The starting design is a 67-residue minibinder with three helices, set against a MoaD family protein from a Candidatus Bathyarchaeota archaeon.

Target: MSVRVRVLLHANFRETVGKREIIEEINSNSTLRDILDKLAQKYGRDFKQIVDPGTGAISLEFLVSINGRIMRDANVKLNNDDVLILSIPVGGG

Starting binder: DDGMSPARRREVWRELYPIFGKIREAADRGDQAGLTAHLDELDEYARENRPSARFVRRVARAFNAEQ

In silico complex, binder last:
């Protein structure tokens, strides 16, 4: 069973992919880390930098949000129709 | 080396900081529409002014460290 996630791309992510938005279908038990790893495989190293591979923590140099909520940990489950935002400006402190 | 003069770096910094502030405020209140709008504002600035992407990330890092 799969879920569909809207990924809104800003900054360098938009330039790398060439689109403002993409739709990703992923396994229903997938996490934010899983979708970010998939994007890194498809589009390259820019997406690899978002998450610390050892801890799952999201780098402070990136903004990652799910449905408007800023994420600091990539080990969170994704739900169908989630809206993921990826950009380079600001994370919280 | 980001390819920008010191004067241009100062101007880009001055223009970016208020936009980062708006993004931070929208994110703090969970405002997805505002977050998208201010991120679009940032993208528009970058497209029109073509600052070094590396420098933009440096400004973002400095803004975040100000916490």
């Amino acid at each position: 069973m799969s879920v569909r996630v809207r990924v809104l791309l800003h900054a360098n992510f938009r330039e790398t992919v060439g689109k403002r938005e993409i739709i990703e279908e992923i396994n229903s038990n997938s996490t934010l880390r899983d979708i970010l790893d998939k994007l890194a495989q498809k589009y390259g190293r820019d997406f690899k930098q978002i998450v610390d591979p050892g801890t799952g923590a999201i780098s402070l140099e990136f903004l990652v949000s799910i449905n408007g909520r800023i994420m600091r940990d990539a080990n969170v489950k994704l739900n169908n129709d989630d809206v993921l935002i990826l950009s380079i400006p600001v994370g919280g402190g | 080396d980001d390819g920008m003069s010191p004067a241009r770096r100062r101007e880009v910094w001055r223009e970016l900081y208020p936009i980062f502030g708006k993004i931070r405020e929208a994110a703090d209140r969970g405002d997805q529409a505002g977050l998208t709008a201010h991120l679009d504002e940032l993208d528009e600035y970058a497209r029109e002014n073509r600052p070094s992407a590396r420098f933009v990330r440096r400004v973002a890092r400095a803004f975040n460290a100000e916490q």

Helix 2 of the binder makes most of the contacts. Its L35 packs on target I85, and its L39 rests against target H10, L63 and S87. Binder Q32 touches target V83 and hydrogen-bonds to the backbone of G68. Binder D40 and D43 form salt bridges with target R14, and D43 also hydrogen-bonds to H10 and the backbone of A11. From helix 1, A27 packs on target I70. From helix 3, R61 pairs with target E61, and N64 hydrogen-bonds to the backbone of target L60.

All structures and effects described here come from computation, not from experiment. Each variant is compared with the reference, the best design up to that point, and every substitution is in the binder.

Problem: What does D40Y, in helix 2, do to the starting design?

Solution: The modelled interface deteriorates. Tyrosine packs on target H10 but gives up the aspartate's salt bridge with target R14. Binder Q32 also loses target V83, and binder L39 loses target S87. A small acid probably suits this spot beside an arginine better than a bulky neutral ring does. The reference stays as it is.

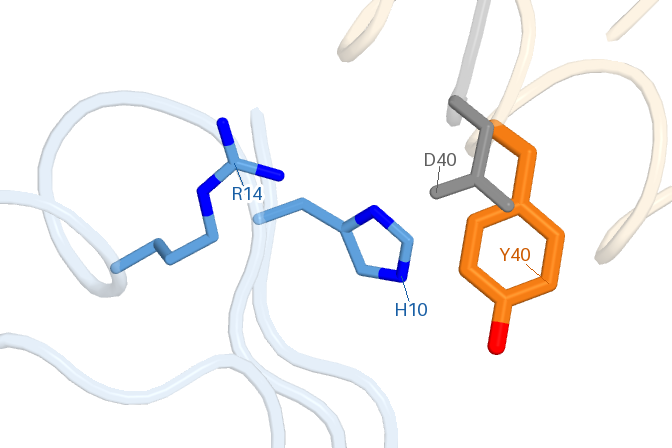
D40Y near target H10 and R14, with the old side chain in gray, the new one in orange and the target's residues in blue. Each close-up shows one of several predicted models, with close polar atoms joined by dashes; some don't hold up in repeat predictions, and the text doesn't count them.

Problem: Does Q67N, at the binder's C-terminus, make a difference?

Solution: The computed effect is about neutral, and the variant is not kept. Neither amide holds a steady contact with the target, so shortening the side chain has little to act on.

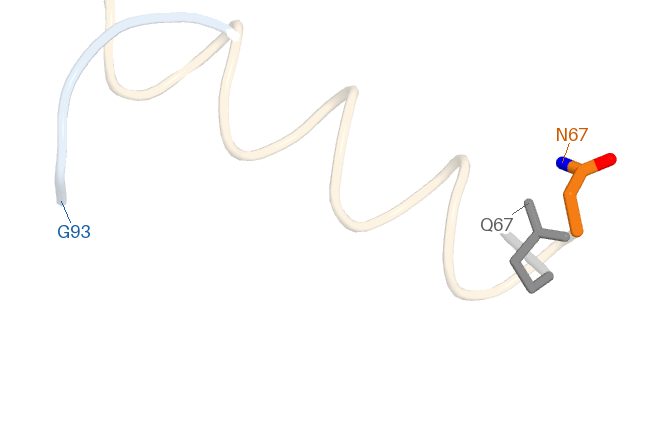
Q67N, shown with target G93.

Problem: How does L39I fare in the middle of helix 2?

Solution: The modelled interface is about as good as before. Isoleucine still packs on target H10 and L63 and trades S87 for I85, while binder I23 settles against target L63. Meanwhile the binder loses its Q32 contact with target V83, its D40 salt bridge with R14 and its D43 hydrogen bond to A11. Preserving nonpolar packing may be what makes this reshuffling tolerable. The reference keeps leucine.

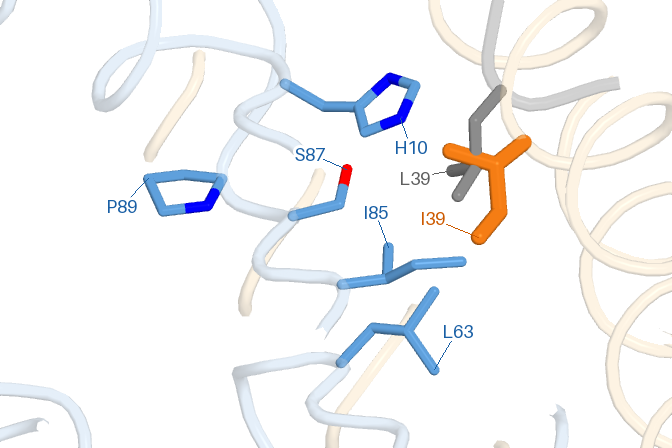
L39I among target H10, L63, I85, S87 and P89.

Problem: What comes of T36F, an aromatic ring one turn earlier in that helix?

Solution: Predicted stability hardly changes. Threonine only grazes target L8, H10 and I85, whereas phenylalanine packs on L8. There seems to be room for the ring, but the added contact brings no clear benefit, and T36 stays.

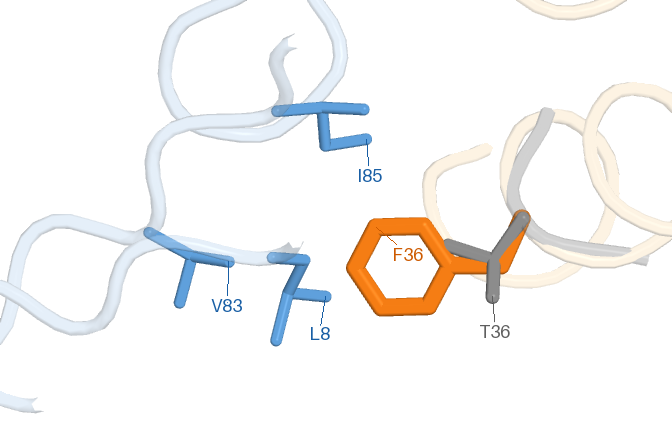
T36F beside target L8, V83 and I85.

Problem: What happens with L39Q, an amide of roughly leucine's size?

Solution: It is predicted to destabilize the complex and is dropped. Leucine packs on target H10, L63 and S87, but with glutamine the binder has no reliable placement, so new contacts cannot be read. A plausible reason is that the amide sheds water on this partly nonpolar surface without finding good hydrogen-bond partners.

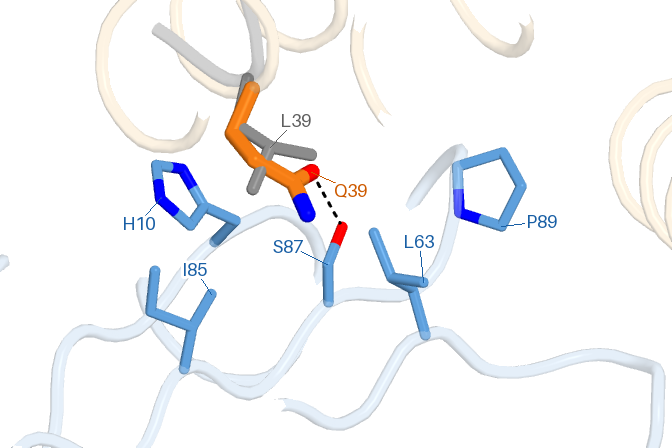
L39Q with target H10, L63, I85, S87 and P89.

Problem: How does the design respond to A27F in helix 1?

Solution: The substitution is computed to be unfavorable. Alanine's methyl group sits against target I70, and with a ring in its place the binding arrangement becomes uncertain. The two surfaces may approach too closely here to admit phenylalanine. Alanine is retained.

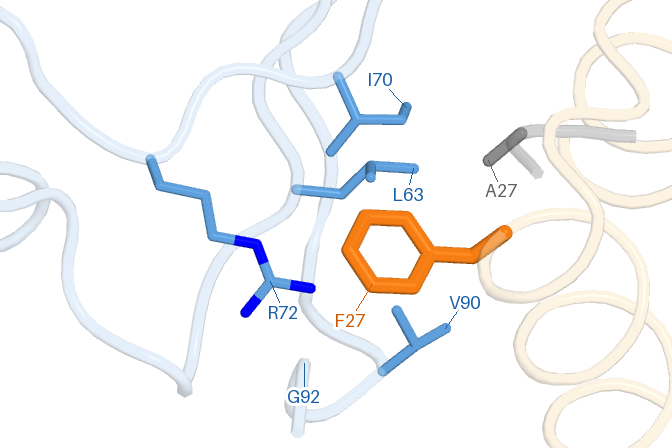
A27F with target L63, I70, R72, V90 and G92.

Problem: What is the effect of a positive charge in helix 2, through L39K?

Solution: The modelled interface deteriorates sharply, and the variant is discarded. Leucine's packing gives way to a complex too uncertain to interpret. Burying a charge beside target L63 would be costly, and none of leucine's partners is an acid that could offset it.

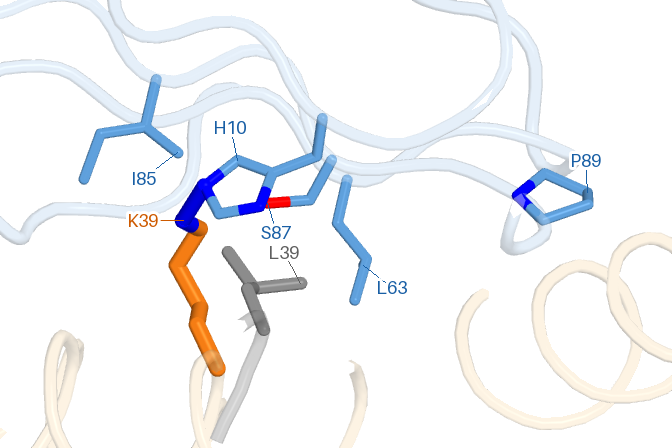
L39K amid target H10, L63, I85, S87 and P89.

Problem: What does G30A do in the loop between helices 1 and 2?

Solution: It is computed to be essentially neutral. Glycine just brushes target G68, and alanine brushes N67, G68 and R69 without packing firmly. Farther away, binder V56 gains a contact with target P89. The methyl group appears to be tolerated, but it is not carried forward.

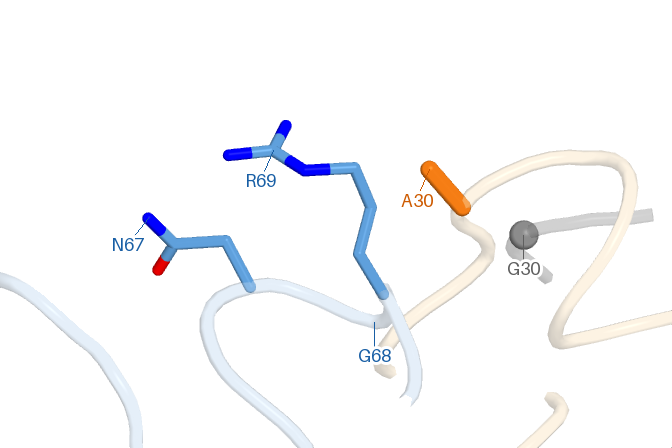
G30A next to target N67, G68 and R69.

Problem: How does a negative charge, L39E, compare with the reference?

Solution: Glutamate is predicted to destabilize the complex, and leucine remains. Again no dependable binding arrangement emerges. An amide, a base and an acid all lose ground here while isoleucine holds level, which suggests that the patch around target H10 and L63 needs a hydrophobic partner.

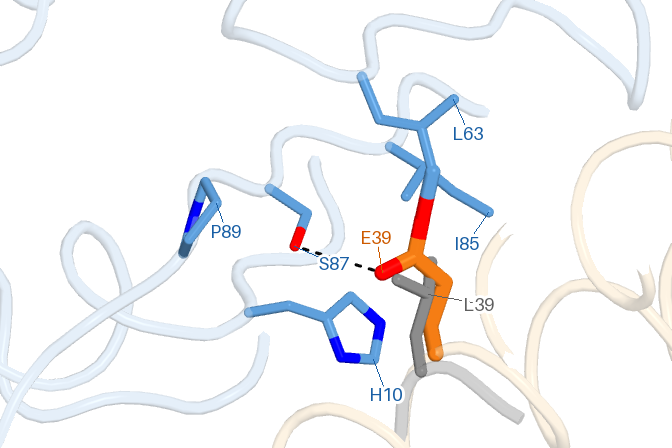
L39E, drawn with target H10, L63, I85, S87 and P89.

Problem: What follows from A27W in helix 1?

Solution: It is computed to be strongly unfavorable and is set aside. Where alanine fits against target I70, tryptophan leaves the binder without a well-defined position. The larger ring costs more than phenylalanine does, as would be expected if space is the limit.

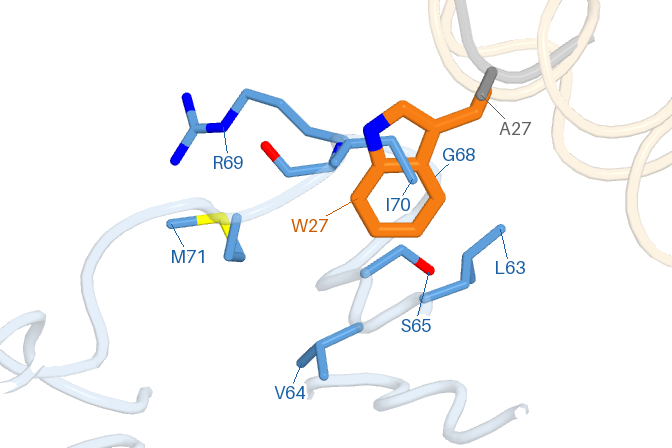
A27W, with the variant laid onto the earlier design's pose, near target residues including L63, G68, R69 and I70.

Problem: What does the charge reversal R61E do in helix 3?

Solution: The modelled interface comes out about level. The arginine packs on target E61 and forms a salt bridge with it, while the new glutamate has no lasting target contact. Binder N64 also loses its hydrogen bond to target L60. The contacts alone do not explain why these losses cost so little. The reference is unchanged.

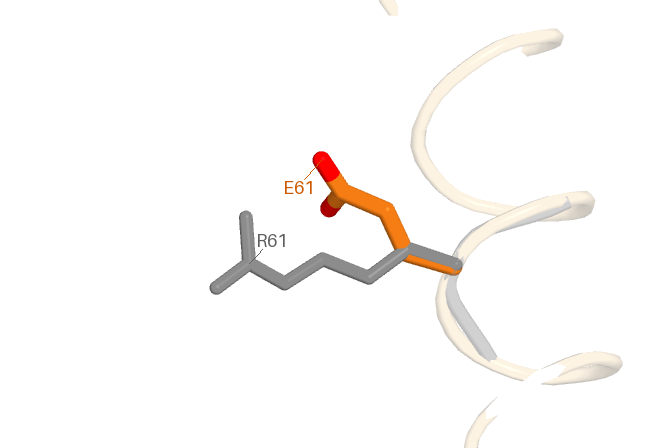
R61E, with the old binder laid onto the new pose and no target residue close enough to draw.

Problem: And what about R61N, a short, uncharged side chain at the same position?

Solution: Predicted stability is again much the same, so R61 stays. Asparagine makes no steady contact, and both the pairing with target E61 and the hydrogen bond from binder N64 to target L60 disappear. Together, the two variants suggest that these polar links add little, perhaps because water competes for them.

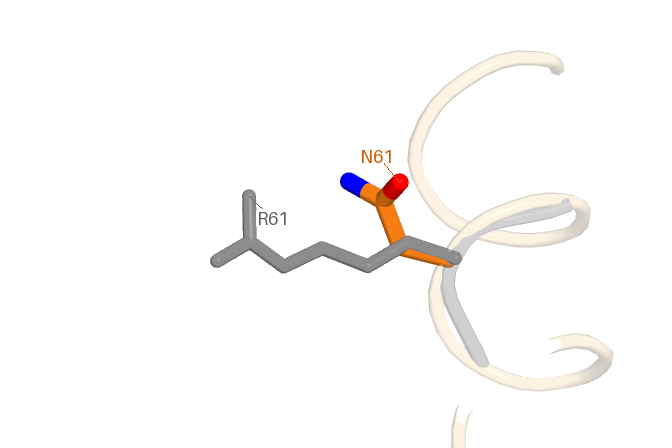
R61N, with the old binder laid onto the new pose and no target residue near enough to show.

Problem: How does I23K in helix 1 turn out?

Solution: The modelled interface deteriorates, and isoleucine is kept. Lysine packs on target L63, which isoleucine only skims, while binder R61 stops packing on target E61. The closer contact probably brings a charge against a nonpolar surface, and removing isoleucine may also loosen the binder's own core.

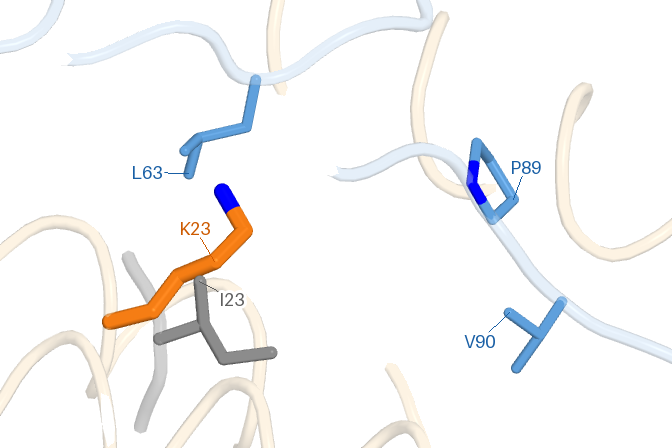
I23K near target L63, P89 and V90.

Problem: What does N64M do toward the end of helix 3?

Solution: It is predicted to stabilize the complex greatly, and the variant becomes the reference. Asparagine offers a hydrogen bond to the backbone of target L60. Methionine instead packs on target L60, L63 and I70, and its own backbone hydrogen-bonds to target R72. The backbone of binder D28 also gains a hydrogen bond to target R69. The likely explanation is that a long, flexible, nonpolar side chain covers a hydrophobic patch that asparagine leaves unused.

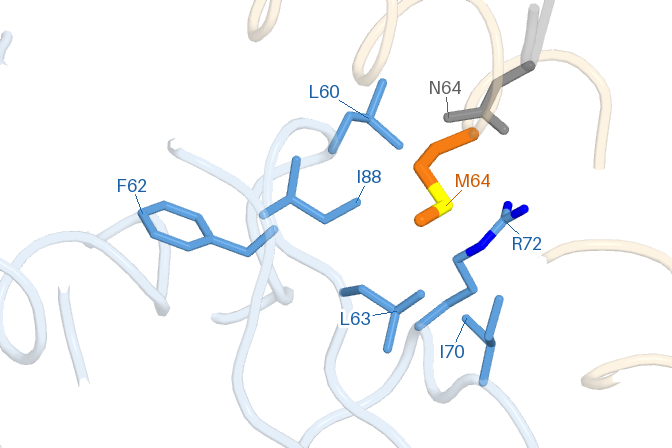
N64M, with the old binder laid onto the new pose, among target L60, F62, L63, I70, R72 and I88.

Problem: With M64 in place, what is the effect of D28P in helix 1?

Solution: Proline is computed to be unfavorable and is not adopted. The backbone hydrogen bond from D28 to target R69 vanishes, and no stable contact replaces it. Proline lacks an amide hydrogen and tends to distort helices, so it may disturb the local shape this bond requires.

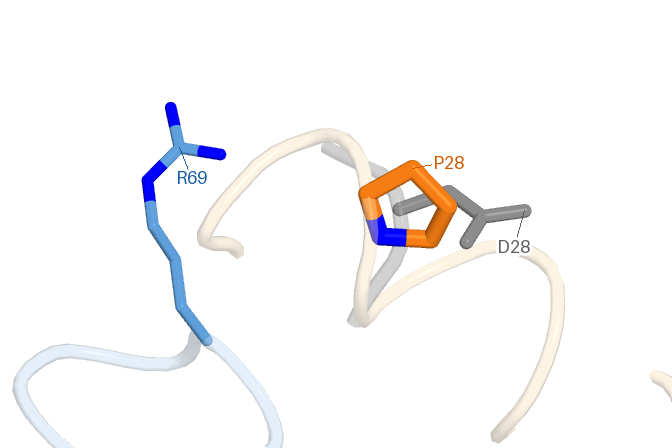
D28P beside target R69.

Problem: How does Q32V, early in helix 2, affect the M64 reference?

Solution: The modelled interface improves, and this variant becomes the reference. In the M64 design, glutamine packs on target N67, G68, V83 and I85 and hydrogen-bonds to the backbone of G68. Valine keeps only N67, and binder L39 loses a contact with target I85. These losses do not account for the gain, though a compact side chain may be easier to seat here than a long, polar one.

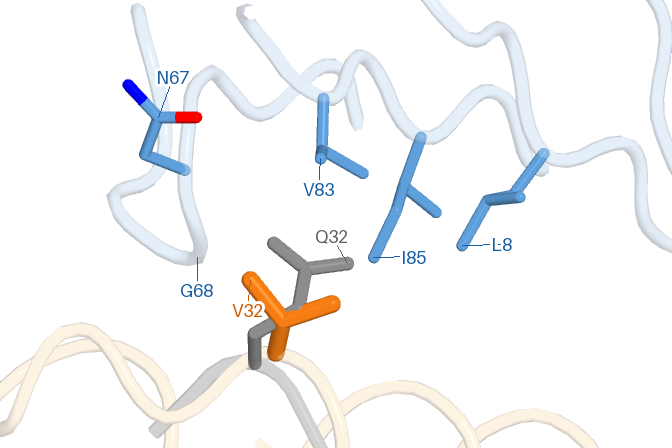
Q32V with target L8, N67, G68, V83 and I85.

The best design overall is N64M+Q32V. Its modelled interface is confidently placed and far better than the starting one, with N64M providing the larger step.

Final binder: DDGMSPARRREVWRELYPIFGKIREAADRGDVAGLTAHLDELDEYARENRPSARFVRRVARAFMAEQ

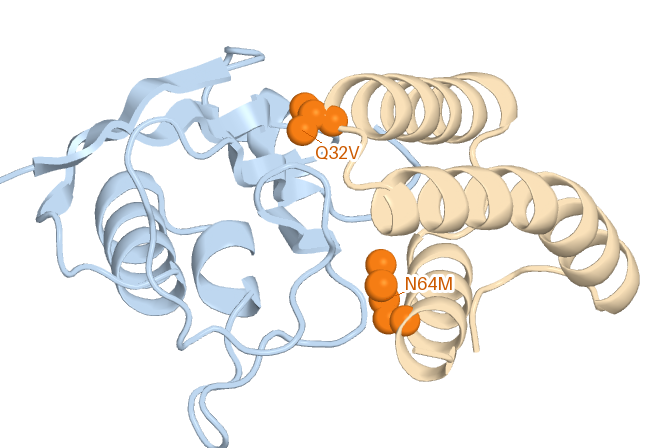
The whole final complex, with the target in pale blue, the binder in pale orange and the side chains that differ from the start as orange spheres.

Above all, the predictions favor nonpolar coverage of the surface around target L63. That means methionine at binder position 64 to reach target L60, L63 and I70, and leucine or isoleucine at 39 against target H10 and L63. Binder L35, never varied, extends the packing to target G68 and I85. Small side chains are preferred nearby, with alanine at 27 against target I70 and valine at 32 beside target N67.

Among the polar contacts, the models favor aspartate over tyrosine at binder position 40, facing target H10 and R14, and a backbone at 28 that can hydrogen-bond to target R69. Binder D43, also never varied, hydrogen-bonds to target H10 and A11. Positions 30, 36, 61 and 67 tolerate the substitutions tried in the starting design, even when these remove the salt bridge to target E61. The choices predicted to weaken binding, and so best avoided, are polar or charged side chains at 39, aromatic rings at 27, lysine at 23, tyrosine at 40 and proline at 28.